# An antibody Fv against a YdeI/OmpD-associated family protein

The target was a bacterial YdeI/OmpD-associated family protein: MSYFTHRFETRIARHAVGTYHYTVVYLDASLHSALPLEQHARLRIEADVSGVPVKGAWQPARGRWYLMLPKAPMKAAGLKIGSPVEVAFRVLPQDDVDIPDELAALLATKARVRKAWAALSPGKQRGIAHLVSSAKRPETKAARIQSIEAGLLGTAAPPWERPGGRASAATGE

The starting Fv, with each chain numbered sequentially, was: VH: EVQLQQSGAELVRAGSSVKMSCKASGYTGNFQRSNWVKQRPGQGLEWIGYILLIPGSSKYNEKFKGKTTLTVDKSSSTAYMQLRSLTSEDSAVYFCARFNFINASDYSYYWGQGTTLTVSS VL: DISMTQGTSSLSARLGDRVTISCRASQDIDGALNWYQQKPDGTVSLLIYYADKLKSGVPSRFSGSGSGTDYSLTISTLEQEDIATYFCQQNYDYPLTFGGGTKLEIK

Structure prediction before any mutation:
């Protein structure tokens, strides 16, 4: 089975929103009916654009859908407005979690850590990911990673379950 | 498709050092852990250690501490292993293997083709 | 260190046979066990992770089972391309360790 489930060719285009201009690709019209575009305001995907990895979402604009392209990687690959490209992508689970690099590195260390992570709900996973991504200083990220690891292994209280902690707020609202 | 290309076979003198490479190409996604494994005939497979892309930290099998140094070049998706003070016991095939965590229920684990090291006395 | 024992170093079977390869850990590893296939040309690939989970793209004739200290890899219907050496490896604690391997040969 191919990792990317959809492929099409297009050209890199300019997308204007007010005075801002974005570098994008537009989704091939032939794929519109094959995707749950209307069910999601941002259909989250993982893509390869002529060898450049892109993680983003198909977003609606006036009957079309666009994917924003990162400027620096595109420039480094010699790709610009008008360049022909092949877009290969897959739709992600829409409740999937954006895992920051430092947390991904933690999850890579032991099978037991990954197993404990996999047992958590997507909401808890997002809360844990937020504890890491919201830290601005490397020292704070490292401390939160250590607390998360200990919580996942059961050797200390989970930081995502403490009242008034840094995890997602428990809300009745 | 991810491919791991290891550097070519090495014939080196005892007492010298060698540095071998393992380069990932294709869609590599979120590359996290590079492992190294030694295979000698009659001794099976031995885990040497790993290096993480971020933060660049490594962990070694105690048997290989002092013998090996693991490094990574993030910009080229290349992992390196240096072996020092080579002896005939170091003659083996060395594999790199990369772990890439994708999500809660999915991950990738790829092996390179191996690099044959022959140490002459 | 956790030692891994594959009780049989060589196993002969006919094409189409059901083949089972065993692996024992020196302590409980809670299912943290991988199976690898090494083809005669030396290429190595992952077949099974976490004891019984089939890696994407691996044929369904491969399966893994076991818990605690005892684990097995089964090939339901042996095919020519399955002639290889099979290694178990624990992923429970460092250093990671491998079994000695089981070479699968044609009878």
């Amino acid at each position: 089975m191919s990792y990317f489930t959809h492929r099409f060719e297009t050209r890199i285009a300019r997308h204007a929103v007010g005075t801002y201009h974005y570098t994008v690709v537009y989704l091939d019209a032939s794929l519109h009916s094959a995707l749950p575009l209307e069910q999601h305001a941002r259909l989250r995907i993982e893509a390869d654009v002529s060898g450049v990895p892109v993680k983003g979402a198909w977003q609606p604009a006036r009957g079309r859908w666009y994917l924003m392209l990162p400027k620096a990687p595109m420039k480094a690959a010699g790709l610009k407005i008008g360049s022909p490209v092949e877009v290969a992508f897959r739709v992600l689970p829409q409740d999937d979690v954006d895992i920051p690099d430092e947390l991904a590195a933690l999850l890579a260390t032991k099978a037991r850590v990954r197993k404990a992570w996999a047992a958590l709900s997507p909401g808890k996973q997002r809360g844990i990911a937020h504890l890491v991504s919201s830290a601005k200083r490397p020292e704070t990220k490292a401390a939160r990673i250590q607390s998360i690891e200990a919580g996942l292994l059961g050797t200390a209280a989970p930081p995502w379950e403490r009242p008034g902690g840094r995890a997602s707020a428990a809300t009745g609202e | 498709e991810v491919q791991l290309q290891q550097s070519g076979a090495e014939l080196v003198r005892a007492g010298s050092s060698v540095k071998m490479s393992c380069k990932a190409s294709g869609y590599t996604g979120n590359f996290q852990r590079s492992n190294w494994v030694k295979q000698r005939p009659g001794q099976g497979l031995e885990w040497i250690g790993y290096i993480l892309l971020i933060p660049g930290s490594s962990k070694y099998n105690e048997k290989f501490k002092g013998k090996t140094t693991l490094t990574v070049d993030k910009s080229s998706s290349t992992a390196y292993m240096q072996l020092r003070s080579l002896t005939s016991e170091d003659s083996a095939v060395y594999f790199c293997a990369r772990f890439n965590f994708i999500n809660a229920s999915d991950y990738s684990y790829y092996w390179g083709q191996g690099t044959t090291l022959t140490v002459s006395s | 260190d956790i030692s891994m024992t594959q009780g049989t170093s060589s196993l002969s079977a006919r094409l189409g046979d059901r083949v089972t390869i065993s692996c024992r850990a020196s302590q409980d590893i809670d299912g943290a066990l991988n199976w690898y296939q090494q083809k005669p040309d030396g290429t190595v690939s992952l077949l099974i992770y976490y004891a019984d989970k089939l890696k994407s793209g691996v044929p369904s004739r491969f399966s893994g089972s076991g818990s605690g200290t005892d684990y097995s890899l089964t090939i339901s219907t042996l095919e020519q391309e399955d002639i290889a050496t099979y290694f178990c490896q624990q992923n429970y604690d460092y250093p990671l360790t491998f079994g000695g391997g089981t070479k699968l040969e044609i009878k």

All structures and outcomes here are computed predictions, and none was measured in a laboratory.

## The helical face around target A108

VH R33L, in CDR-H1, gave a predicted gain and became the parent sequence. The arginine had hydrogen-bonded to the backbone of target A108, but lay near the like charge of target R114. Leucine instead nestled against target A108 and T109, while VL Y50 left target A111 for a hydrogen bond with R114. Relief of repulsion and a snug nonpolar fit probably outweighed the lost backbone bond.

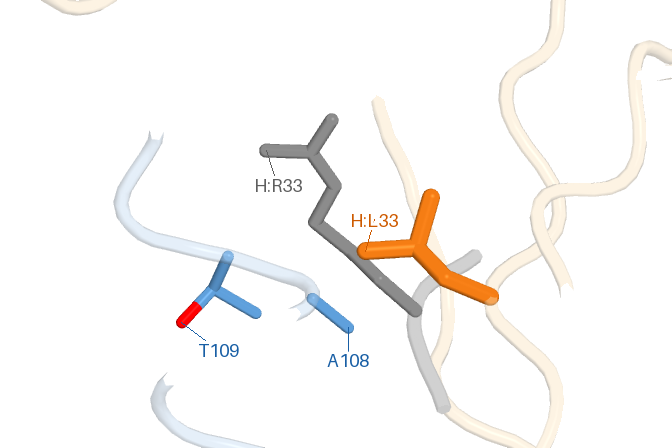
VH R33L is shown beside target A108 and T109, with the old side chain gray, the new one orange and target residues blue. Only one of the repeated predictions is pictured each time, with dashes for its possible hydrogen bonds; the text goes by what most predictions agree on, which may be fewer bonds.

VH I54P/F99L was predicted to bind worse and was dropped. In the parent sequence, I54 in CDR-H2 had grazed target D101 and A105, and F99 in CDR-H3 had rested against target A108 and R114. The mutant could not be placed reliably. Proline may have distorted its loop, or leucine may have underfilled the ring's space.

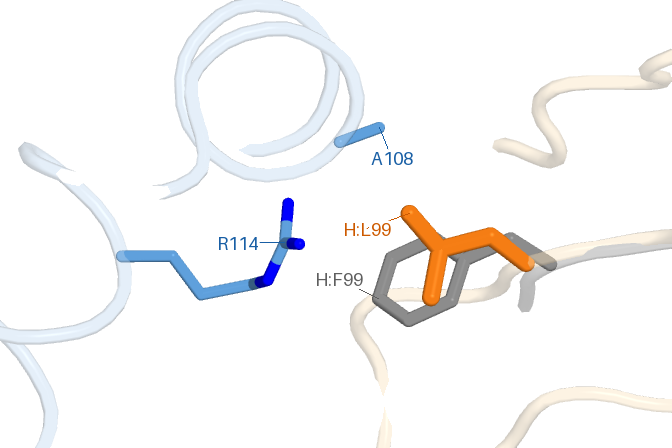
VH F99L is laid onto the earlier design's pose near target A108 and R114.

## CDR-H3 and the stretch from target A111 to P122

With VH S105R and VL D30W, predicted affinity increased, and both swaps entered the parent sequence. The serine had made no lasting contact, whereas arginine hydrogen-bonded to the backbone of target A118 and L120. This is a helix end, where exposed carbonyls generally welcome a positive donor. In CDR-L1, tryptophan lay against target R112, and position 30 gave up a backbone hydrogen bond to target K115. VH A104 also engaged target V97 and W117, while VL Y50 lost R114. Neither swap could be credited separately.

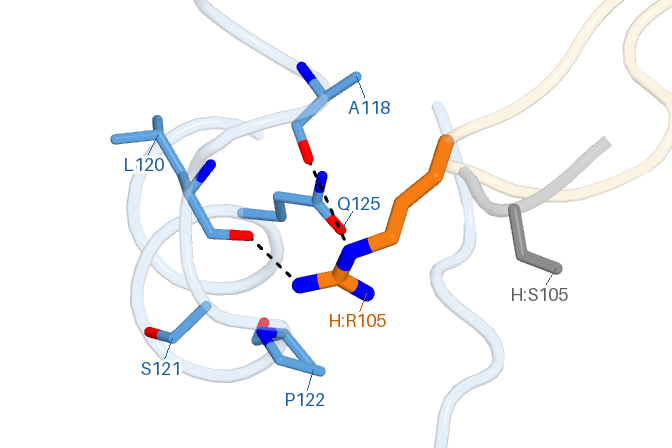
VH S105R is shown with target A118, L120, S121, P122 and Q125.

VH Y107L/VL N91T brought a large predicted loss and was discarded. The tyrosine had leaned on target R114, and the CDR-L3 asparagine on target A111. No dependable pose emerged, and either swap might have been responsible.

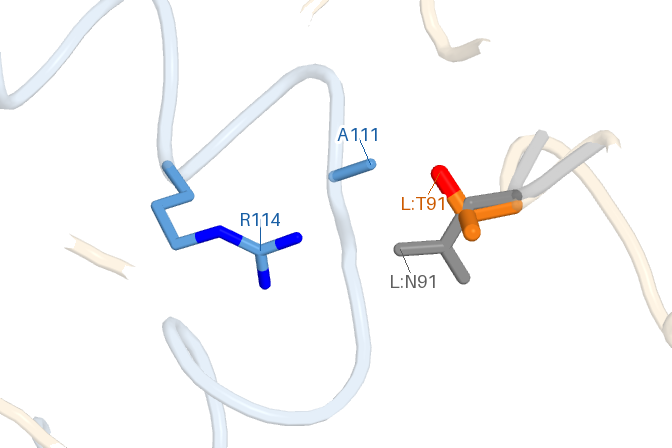
VL N91T is laid onto the earlier design's pose beside target A111 and R114.

VH Y107H alone was predicted to bind far worse, again without a trustworthy pose, so tyrosine stayed. Its broad, electron-rich ring probably suited the guanidinium of target R114 in a way that the smaller histidine, like leucine, could not match.

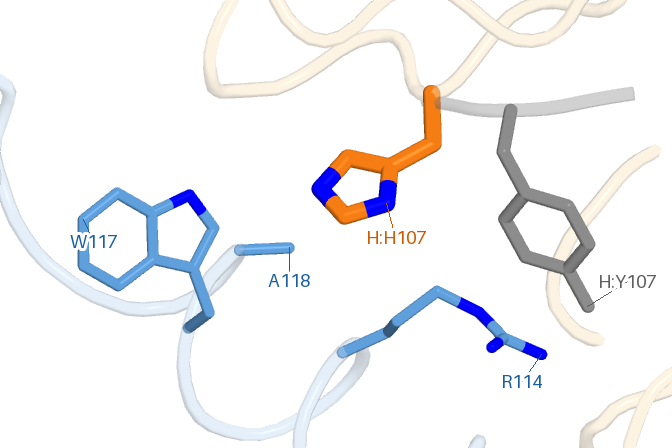
VH Y107H is shown near target R114, W117 and A118.

VH F101L left predicted affinity about unchanged and was not adopted. Leucine preserved contact with target I99 and A104, though it no longer reached L107. This nonpolar patch apparently did not require an aromatic ring.

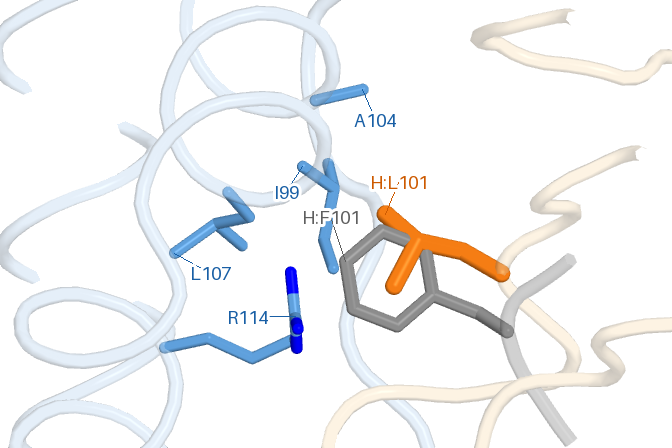
VH F101L is shown among target I99, A104, L107 and R114.

## The basic cluster of target R112, R114 and K115

The mutant combining VH N103G with VL A32L/N91E was predicted to bind better and became the parent sequence. VL A32 had only brushed target A111, but leucine spanned A111, R112 and K115, whose long basic side chains offer nonpolar stems. VL E91 kept the contact with A111 and added a salt bridge to target R114. VH G103 lightly touched target D96, where asparagine had made no stable contact, and VL W30 restored the backbone bond to K115. Fuller packing and charge pairing were plausible causes, though no swap was isolated.

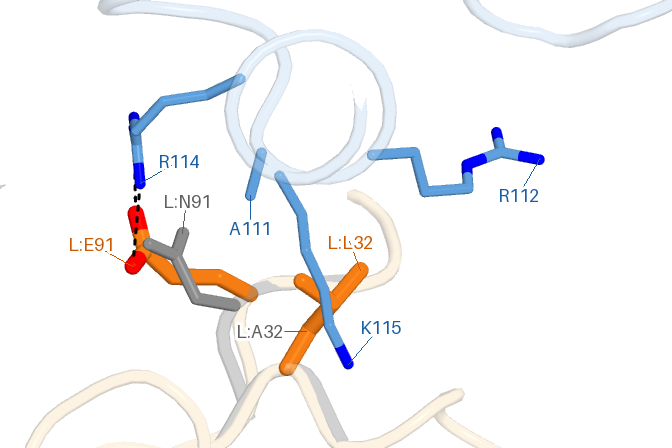
VL N91E and A32L are shown with target A111, R112, R114 and K115, with the old binder laid onto the new pose.

For VH Y107E, predicted affinity decreased sharply, and the swap was rejected. Despite its complementary charge, glutamate held neither target R114 nor any other partner. The pose shifted: VH Y50 and L52 left target T109, VH F99 left target A108, and VH F101 moved onto A108 and R114. Together with the earlier mutants, this suggested that the tyrosine ring helped seat the whole Fv.

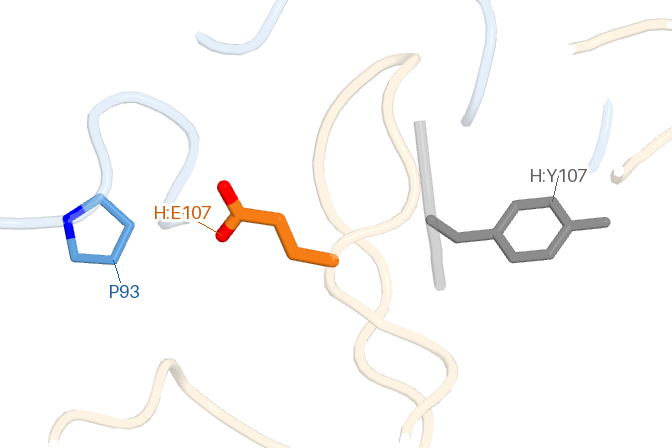
VH Y107E is shown with target P93, with the old binder laid onto the new pose.

VL Y92F made no appreciable predicted difference, and the parent sequence stood. Both residues lay along target R112 and hydrogen-bonded to it through the backbone, so the hydroxyl seemed dispensable.

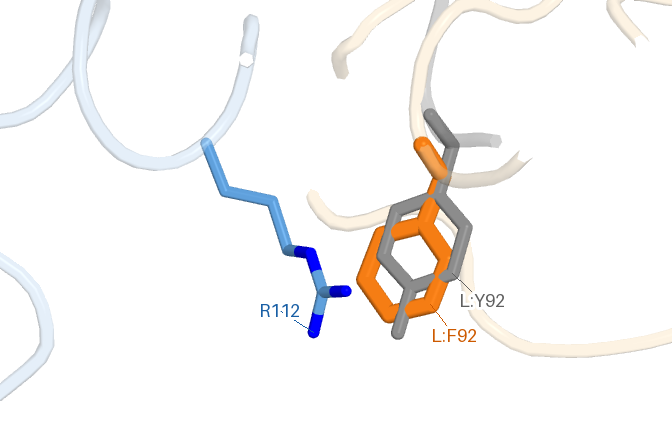
VL Y92F is shown beside target R112.

## The surfaces at target T109 and K115

VH L33I/VL Y50L produced a predicted loss and was set aside. Isoleucine kept target A108 but lost T109, while the CDR-L2 leucine still met target K115, as tyrosine had. Isoleucine's branching close to the backbone may have fitted the helix less well, although the VL swap could also have contributed.

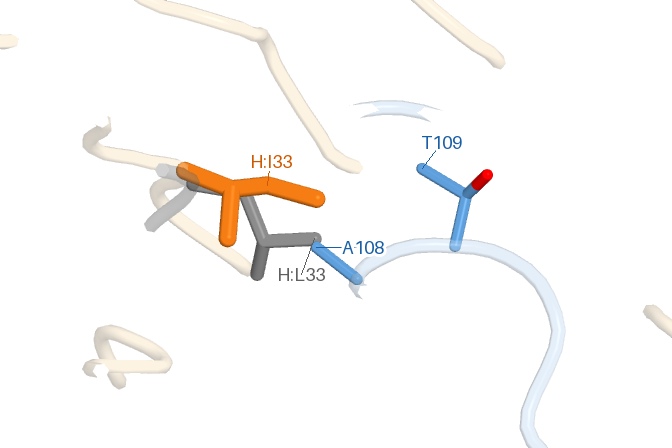
VH L33I is shown next to target A108 and T109.

Predicted affinity held roughly level with VL Y50K, which was not kept. Lysine gave up the contact with target K115, but VH R105 gained a hydrogen bond to target Q125 and VL D93 a salt bridge to target R112. Either these compensated, or the tyrosine had contributed little.

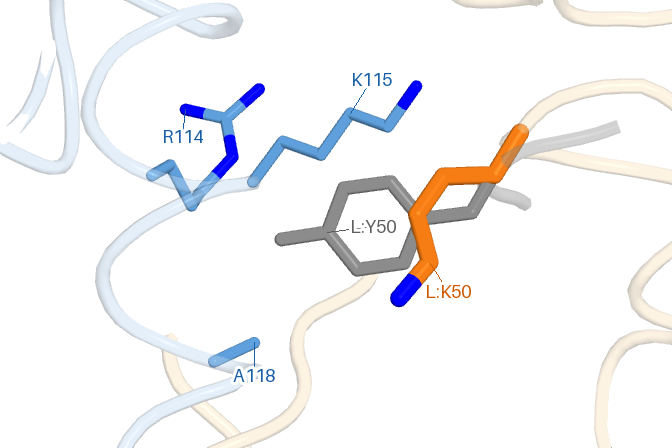
VL Y50K is shown near target R114, K115 and A118.

VH Y50E with VL L32F/Y50S was predicted to bind much worse and was abandoned. VH Y50 had covered target T109, VL L32 had fitted against target A111, R112 and K115, and VL Y50 had flanked K115. The mutant had no reliable pose. Burial of a charge near T109 or crowding by phenylalanine might explain the result, but the swaps could not be disentangled.

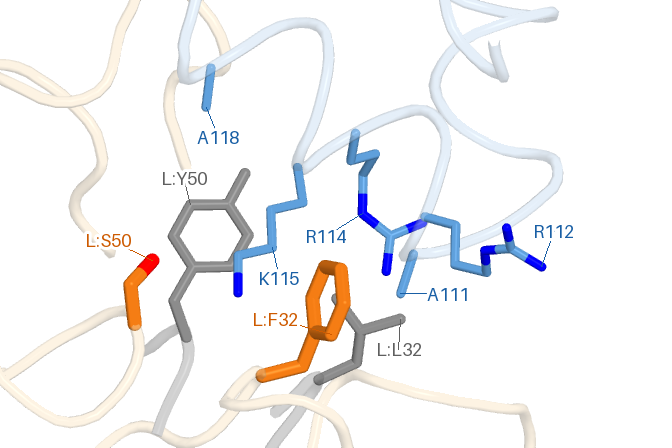
VL L32F and Y50S are shown with target A111, R112, R114, K115 and A118.

## The helix end at target A118 and the CDR1 loops

Predicted affinity decreased with VH Y50H/R105Y, leaving the parent sequence in place. Histidine still contacted target T109. Tyrosine at 105 merely rested on target A118, forfeiting arginine's backbone bonds to A118 and L120 and its contact with P122. Losing the positive donor was a likely cause, though histidine may have shared in it.

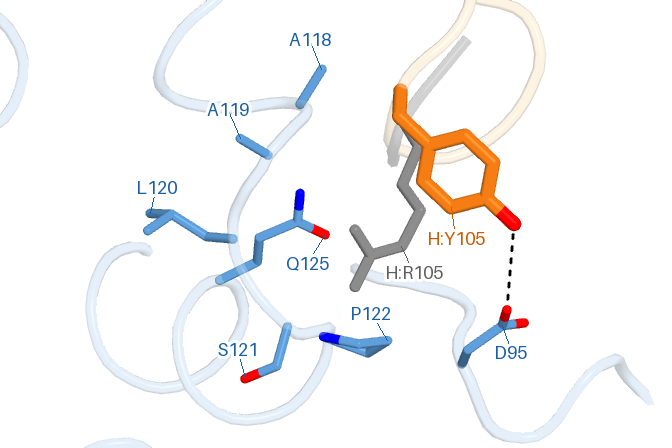
VH R105Y is shown with target D95, A118, A119, L120, S121, P122 and Q125.

VH R105K was predicted to bind about as well as the parent sequence, which was retained. Lysine made the same backbone bonds to target A118 and L120, and leaned on A118 instead of P122. Either long cation seemed to suit this helix end.

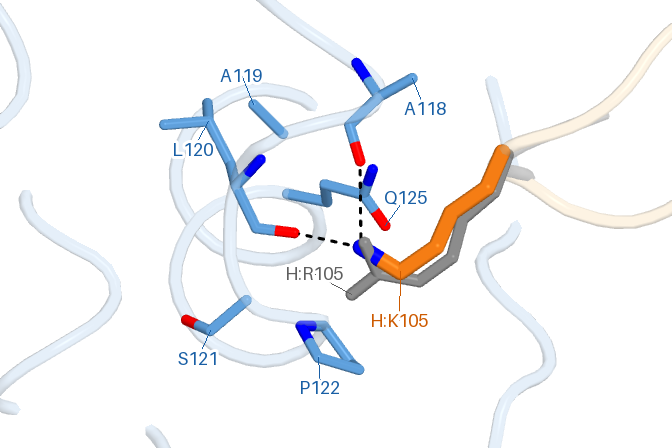
VH R105K is shown alone with target A118, A119, L120, S121, P122 and Q125.

VH G29Q/R105K with VL Y94F likewise gave no clear predicted change and was not carried forward. VH position 29 had no settled contact before or after. Lysine now touched target A118 without the backbone bonds, and phenylalanine only skimmed target T109, whose backbone the tyrosine had hydrogen-bonded. The contacts did not explain why these losses were tolerated.

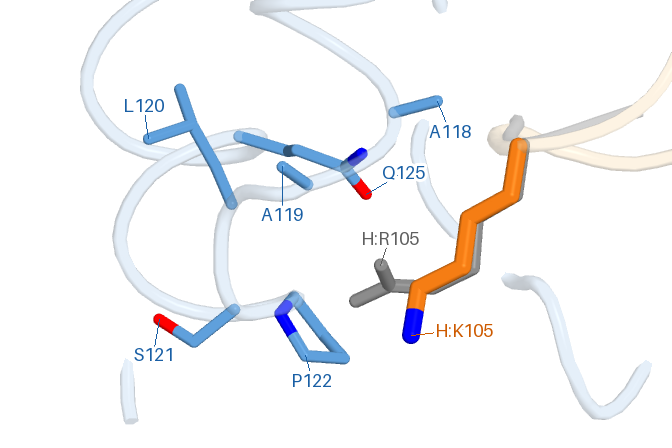
VH R105K in this combined mutant is shown with target A118, A119, L120, S121, P122 and Q125.

VH Y27N/VL L32I was neutral in predicted affinity and was not taken up. Neither residue at VH 27 engaged the target consistently. Isoleucine reproduced leucine's contacts with target A111, R112 and K115, suggesting that either aliphatic shape fitted.

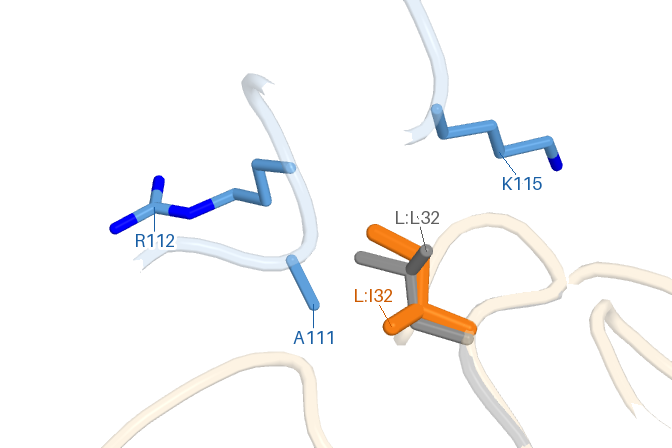
VL L32I is shown against target A111, R112 and K115.

## What the target favored

The best design carried VH R33L/N103G/S105R and VL D30W/A32L/N91E. It had a confidently modelled interface and was predicted to bind far better than the starting Fv.

Its sequence was: VH: EVQLQQSGAELVRAGSSVKMSCKASGYTGNFQLSNWVKQRPGQGLEWIGYILLIPGSSKYNEKFKGKTTLTVDKSSSTAYMQLRSLTSEDSAVYFCARFNFIGARDYSYYWGQGTTLTVSS VL: DISMTQGTSSLSARLGDRVTISCRASQDIWGLLNWYQQKPDGTVSLLIYYADKLKSGVPSRFSGSGSGTDYSLTISTLEQEDIATYFCQQEYDYPLTFGGGTKLEIK

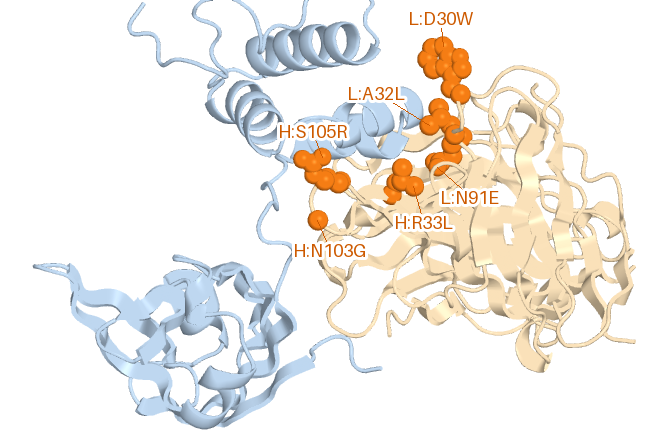
The whole final complex is shown with the target pale blue, the binder pale orange and side chains that differ from the start as orange spheres.

The predictions favored nonpolar cover for the target surface from I99 to T109, with leucine at VH 33, aromatic rings at VH 50 and 99, and phenylalanine or leucine at VH 101. At the target's basic cluster, they most clearly favored tyrosine at VH 107 against R114. Its neighbors in the best design were glutamate at VL 91, leucine at VL 32, where isoleucine also served, and rings at VL 30 and 92 along R112. The helix end at target A118 and L120 appeared to prefer arginine or lysine at VH 105.

The predictions argued against arginine at VH 33, close to target R114, and strongly against replacing VH Y107, even with an oppositely charged residue. Proline at VH 54, leucine at VH 99, isoleucine at VH 33, glutamate at VH 50, tyrosine at VH 105 and phenylalanine at VL 32 warranted caution, though each was seen only alongside other swaps.